# A nanobody against a DNA repair methyltransferase, variant by variant

The target was methylated-DNA--[protein]-cysteine S-methyltransferase from Gammaproteobacteria, or possibly one domain of it. Proteins of this family repair alkylated DNA by transferring the alkyl group to one of their own cysteines. The binding site centred on a helix near the start of the chain and extended to a neighbouring loop.

Target sequence: MDDEFAQQLYAWLAQVPAGHVVTYGQLAALIGRPQGARWVGHRLSRLPPGSGLPWHRVVNASGRSSLPLDKGGSNRQLRLLQREGVVATAGRVSLKRYRWQP

Starting nanobody (VHH): EVQLVESGGGLVQPGGSLTLSCAASGSTSRILMMAWYRQAPGKKRELVAGIFSRGITFYMDSVKGRFTISRDNAKNSVYLQMNSLRAEDTAVYYCTALARTPGRLKLIIYWGQGTLVTVSS

This is the structural model for those sequences.
């Protein structure tokens, strides 16, 4: 059950193109669990290092990083997005501009 | 439609090795990801390892370092190399393919019939 949702989550995440972002809630809806944004966040936090999945393309509903600022994770995420042409203003990515509409 | 045929299951001693194979046929161009699940007696099926069409792989913690998934694109096949096998790896192993449906953005999981792996002295 949860693992079938995880397989779908990973496949949707792998398809998010460079230059675009998705939200945790959007991924949850795509896998058929529209109230599962927390579950998505938890599952993504358990991805092995070096998986190659574009975790950096996932932002919260306000267009911000949910990674801890005090560990530099938010800065790394935003830097990876900037390399792909996704620009943050005051730490916020415009979902109107960059959200992937599959 | 996608069809999946697993092979390579069998009886093996603890500490031994075994290679599972899965051949995909049919509408394989829509496959985004192939993965292995396993189901031990009396337990729920669990995802073990997966490989995307671009070659990215992932493993669940219980098999990391012991199992390796790979693919042969020319044969539309994936392989699961299982090393350092333990009694708790005893299960029916299922190959799956996650694919796009035609004309829709929804994904569907296709399942093989399973191949039994028994790790016992």

All structures and binding effects described here were predicted by computation, and none was measured. Numbering runs sequentially along each chain, without an antibody scheme. Each variant was built from and compared with the parent sequence, meaning the best design up to that point.

At the start, the binder's framework residues Tyr37, Leu47 and Trp111 met the beginning of the target helix, around Asp3 and Glu4. Of the three binding loops, CDR1 touched target Gln7 and Gln15, CDR2 covered the area around target Tyr10 and Leu53, and CDR3 ran along the helix from Glu4 to Gln15.

## CDR3 beside target Trp12

With L107Y, the modelled interface deteriorated sharply. Binder Leu107 had rested against target Trp12, whereas the tyrosine variant could not be placed reliably on the target. A larger, more rigid ring may not have fitted the space that leucine occupied.

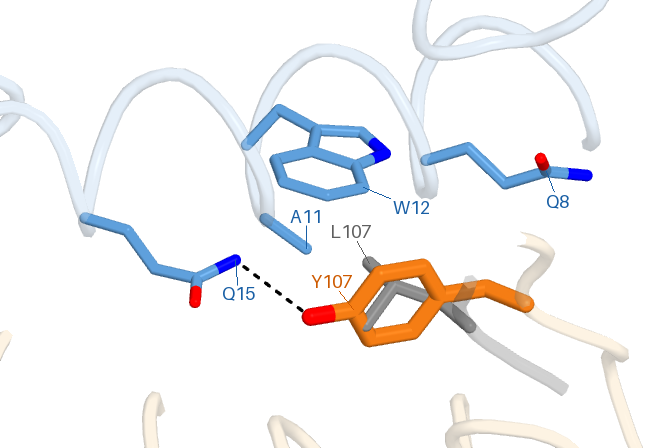
L107Y is shown near target Gln8, Ala11, Trp12 and Gln15, with the old side chain in gray, the new one in orange and target residues in blue. Here and below, any dashes link polar atoms that lie close in one sampled model; some don't hold up in repeat predictions, and the text doesn't count them.

L105P, in the same loop, made the modelled interface deteriorate. Binder Leu105 had only grazed target Trp12 and Pro102, yet proline left the binding arrangement uncertain. Because proline restricts the backbone and lacks an amide hydrogen, it may have disturbed the shape of the loop.

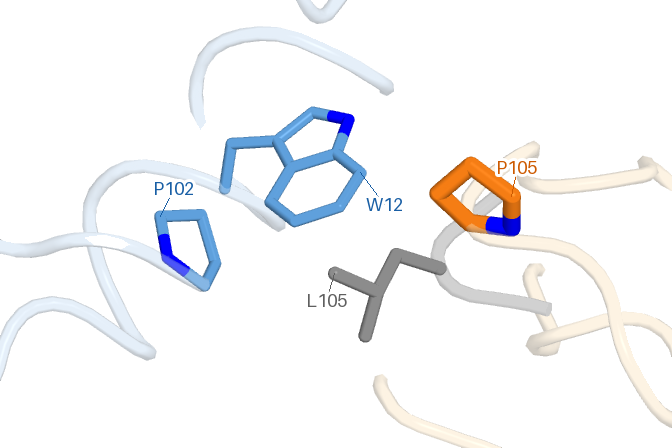
L105P is shown beside target Trp12 and Pro102.

## CDR2 and CDR3 along the target helix

The modelled interface deteriorated when CDR2 received F52P. Binder Phe52 had covered a hydrophobic patch made of target Tyr10, Ala11, Ala14 and Leu53, and no dependable placement emerged with proline. Lost side-chain packing, backbone strain or both could have been responsible.

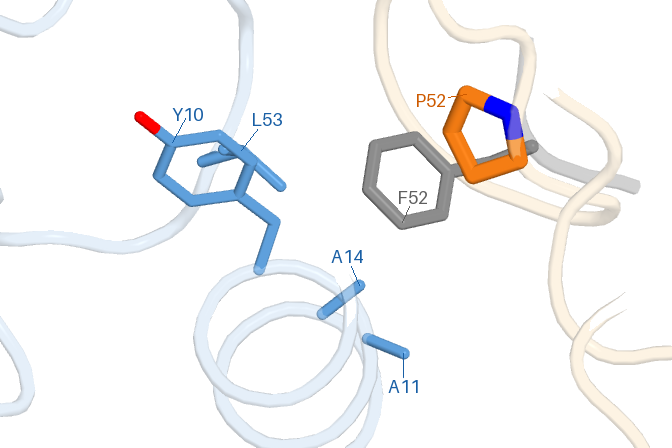
The F52P variant is laid onto the parent's pose, with target Tyr10, Ala11, Ala14 and Leu53.

R100S, in CDR3, brought a large deterioration of the modelled interface. Binder Arg100 had formed a hydrogen bond with target Gln15. Serine was probably too short to reach the helix, although the variant's position was too uncertain to confirm this.

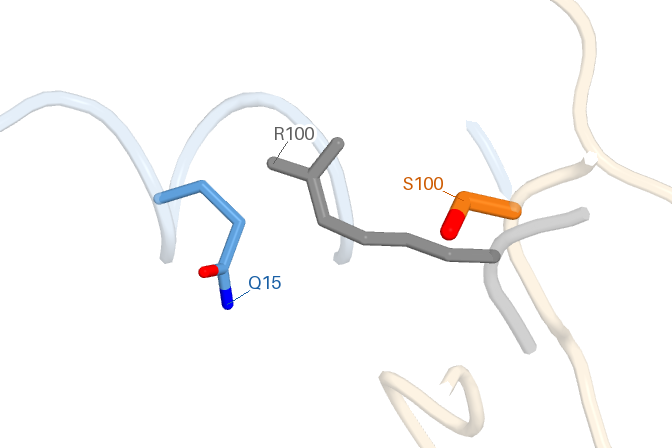
R100S is shown with target Gln15.

Back in CDR2, F52I improved the modelled interface. Isoleucine kept the contacts with target Tyr10 and Ala14 but gave up Ala11 and Leu53, which were taken over by binder Met33 and Ile56, respectively. A compact hydrophobic side chain seemed to let its neighbours settle onto the patch without imposing proline's backbone constraints. F52I became part of the parent sequence.

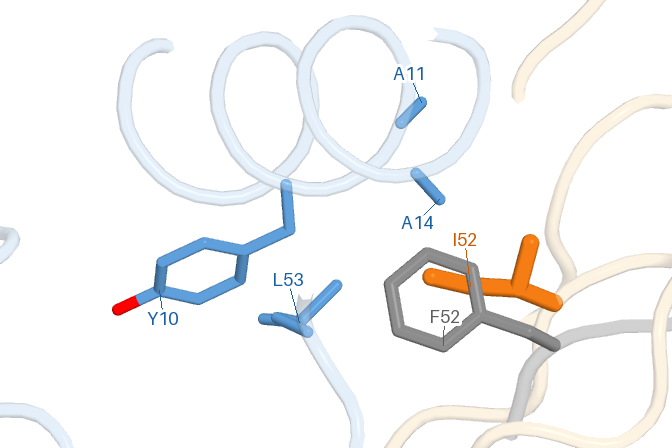
F52I is shown among target Tyr10, Ala11, Ala14 and Leu53.

## The flanks near target Gly52 and Trp12

The CDR2 pair I56L + T57V left the modelled interface essentially unchanged. Binder Ile56 had touched target Gly52 and Leu53, and leucine kept only Gly52. Binder Thr57 had brushed target Ser51, while valine made no lasting contact. Both mutations roughly preserved side-chain size, which may explain why the pair was tolerated. Neither was carried forward.

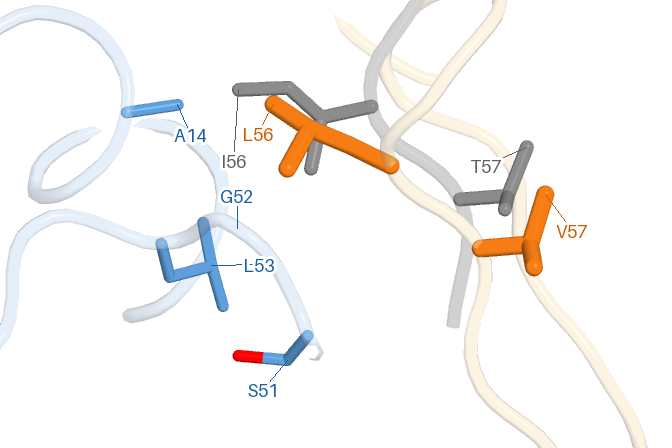
I56L + T57V is shown with target Ala14, Ser51, Gly52 and Leu53.

In CDR3, L107F caused the modelled interface to deteriorate severely. Phenylalanine kept the contact with target Trp12 and added Gln8. Elsewhere, binder Tyr37 lost its packing against target Glu4, binder Leu47 traded packing on target Asp3 for Tyr10, and binder Ile56 lost target Leu53. Together with L107Y, this suggested that an aromatic ring here unsettled the wider fit, even when it gained a local contact.

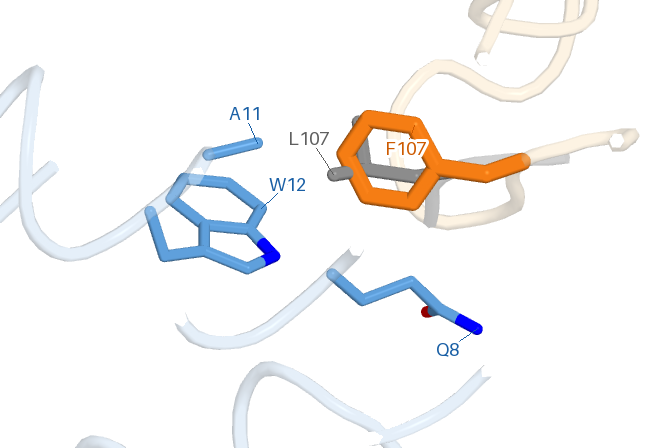
L107F is shown against target Gln8, Ala11 and Trp12.

After T57S in CDR2, the modelled interface deteriorated greatly. The faint contact with target Ser51 disappeared, the nanobody shifted, and binder Leu32 came away from target Gln15. Valine had also lacked the Ser51 contact, so that loss was an unlikely cause. Threonine and valine both branch at the beta carbon, unlike serine, and this branching may have supported the loop.

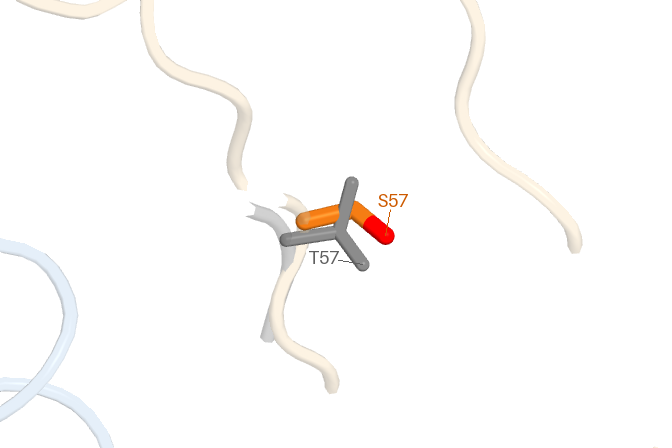
T57S is shown with the parent binder laid onto the new pose and no target residue close enough to draw.

L105P was then tried on the parent sequence containing F52I, and the modelled interface deteriorated sharply. In this parent, binder Leu105 lay properly against target Trp12, and proline again left no trustworthy model of the complex. The heavier penalty was consistent with leucine now having more packing to lose.

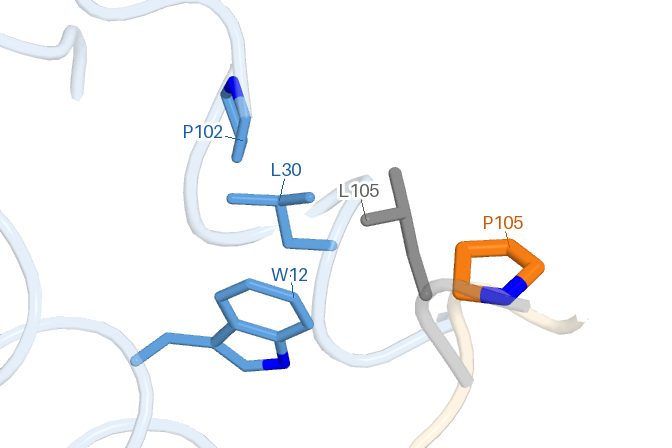
L105P is shown with target Trp12, Leu30 and Pro102.

## CDR2 against target Tyr10

F58S produced a large deterioration in the modelled interface. Binder Phe58 had leaned on target Tyr10, and with serine the nanobody had no well-defined placement. A small polar side chain presumably left too much of the tyrosine ring uncovered.

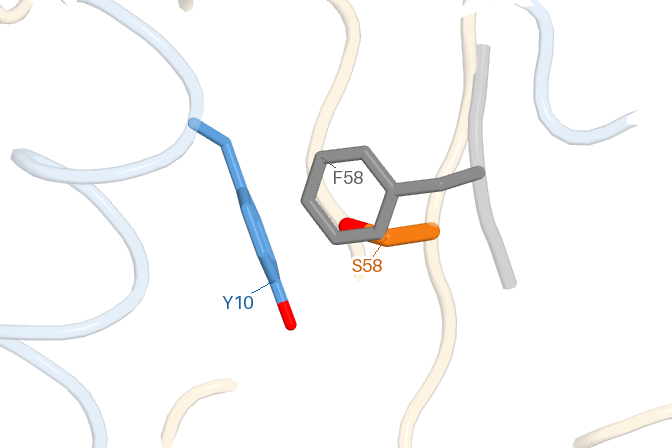
F58S is shown next to target Tyr10.

With F58I at the same position, the modelled interface improved. Isoleucine retained the packing against target Tyr10, while binder Met33 also reached Tyr10 and binder Leu105 gained target Pro102. As at binder position 52, an aliphatic side chain appeared to supply hydrophobic cover while allowing a closer fit elsewhere. F58I joined F52I in the parent sequence.

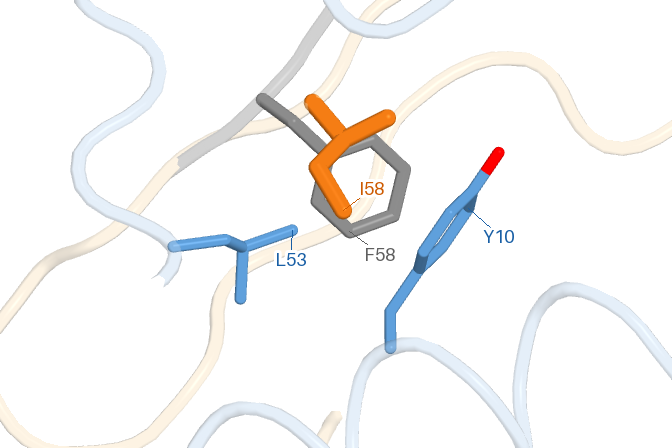
F58I is shown with target Tyr10 and Leu53.

## Around target Gln7 and Ala14

Combining CDR2 and CDR3 mutations as I56M + L98E made the modelled interface deteriorate. Binder Met56 kept target Gly52 and Leu53 and added Ala14, and binder Ile52 gained target Leu53. Binder Glu98 touched target Gln7 and Gln8, just as leucine had. The contacts alone therefore did not explain the result. Partly burying a charge without an opposite charge nearby could have been costly, but neither mutation was tested alone.

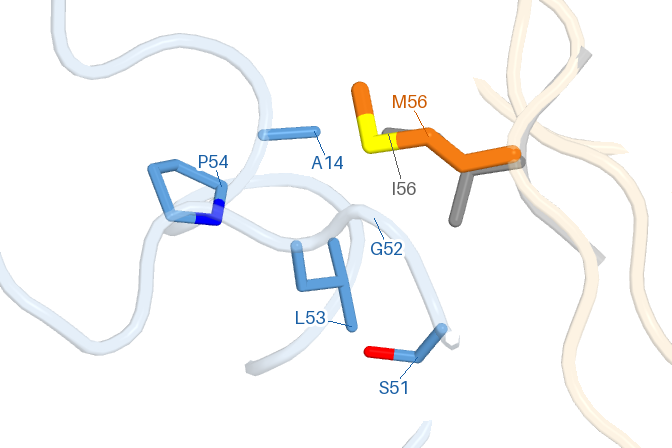
I56M is shown with target Ala14, Ser51, Gly52, Leu53 and Pro54.

The modelled interface deteriorated severely with T96L, at the base of CDR3. Binder Thr96 had hydrogen-bonded to target Gln7, whereas leucine held no consistent target contact. Binder Tyr37 also lost its packing on target Asp3 and its hydrogen bond to that residue's backbone, and binder Met33 lost target Tyr10. Replacing a small hydroxyl-bearing residue with a bulkier nonpolar one apparently disrupted the surrounding polar network.

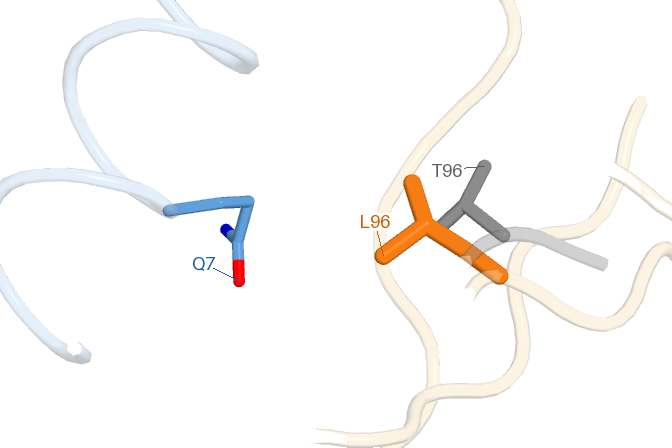
T96L is shown beside target Gln7.

R54N + T101I, in CDR2 and CDR3 respectively, improved the modelled interface. Binder position 54 only skimmed target Ala14 before and after, and position 101 had no stable target contact with either residue. Binder Met33 lost its packing on target Ala11. These contacts did not account for the gain, and neither mutation could be credited separately. Both entered the parent sequence.

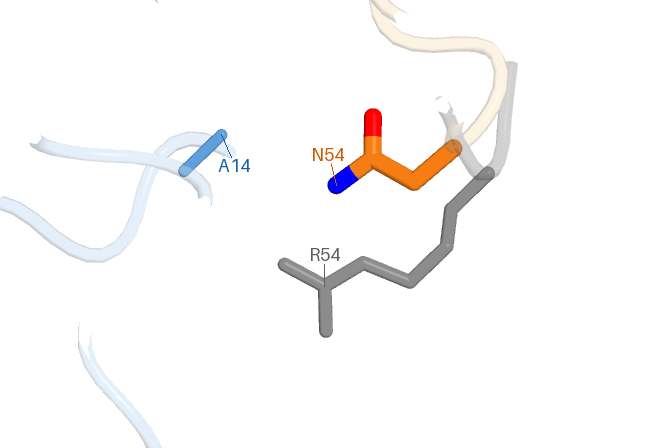
R54N is shown near target Ala14.

## The middle of the target helix

I58L made no appreciable difference to the modelled interface. Leucine covered target Tyr10 as isoleucine had and also reached target Leu53. The position seemed to accept either aliphatic shape, with no evident benefit from the extra contact. The parent sequence kept Ile58.

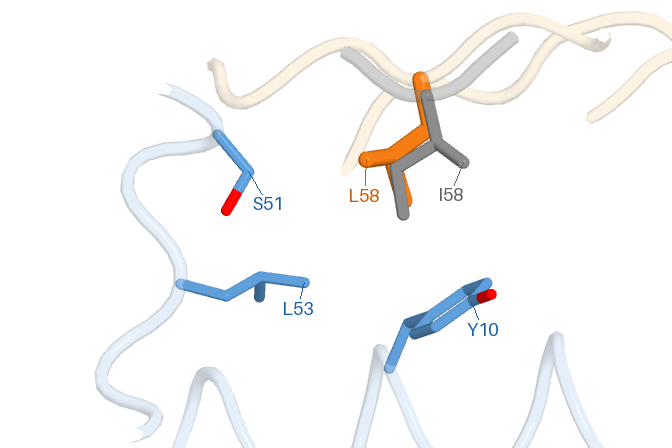
I58L is shown with target Tyr10, Ser51 and Leu53.

With I58D + L98I, the modelled interface deteriorated greatly. Binder Asp58 scarcely reached target Tyr10, and binder Tyr37 lost its packing on target Asp3. Meanwhile, binder Ile98 kept target Gln7 and Gln8 and added Ala11, and binder Arg100 regained a hydrogen bond to target Gln15. Losing hydrophobic cover over Tyr10 was a plausible cause, given F58S, though the two mutations were not separated.

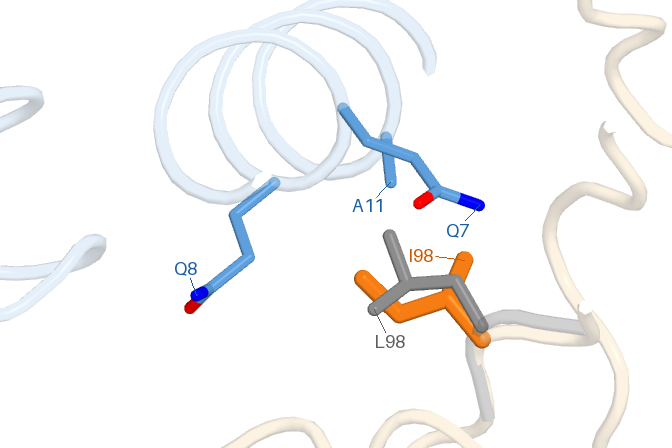
L98I is shown against target Gln7, Gln8 and Ala11.

## The whole interface

The best design carried F52I + R54N + F58I + T101I. Its modelled interface was greatly improved over the start and was predicted with confidence.

Final nanobody: EVQLVESGGGLVQPGGSLTLSCAASGSTSRILMMAWYRQAPGKKRELVAGIISNGITIYMDSVKGRFTISRDNAKNSVYLQMNSLRAEDTAVYYCTALARIPGRLKLIIYWGQGTLVTVSS

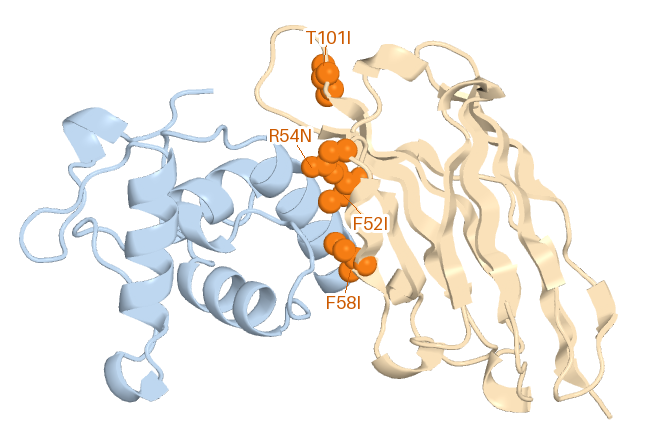
The final complex is shown with the target in pale blue, the binder in pale orange and the side chains that differ from the start as orange spheres.

At the beginning of the target helix, the predictions favored a polar anchor. Binder Tyr37 and the backbone of Leu47 hydrogen-bonded to target Asp3, and binder Tyr37 and Thr96 to target Gln7. Binder Ile109 and Trp111 lay against target Glu4, and binder Asp61 formed a salt bridge with target Arg46. Of these binder residues only Thr96 was varied, and its small polar side chain was preferred to leucine.

Over target Tyr10, Ala14 and Leu53, the predictions favored branched aliphatic residues in CDR2: isoleucine at 52 and isoleucine or leucine at 58, supported by a hydrophobic residue at 56 and probably a beta-branched one at 57. Around target Trp12, they favored binder leucines at 105 and 107 and the long Arg100, which lay against that ring in the final model. Binder Asn54 and Ile101 were supported only as a pair.

The predictions argued against proline at binder positions 52 and 105, aromatic rings at 107, and serine at 57, 58 or 100. Negative charge at 58 or 98 also looked unfavorable, though only in paired mutations. Overall, they favored moderately sized hydrophobic side chains that covered the target's aromatic residues while leaving the polar anchor intact.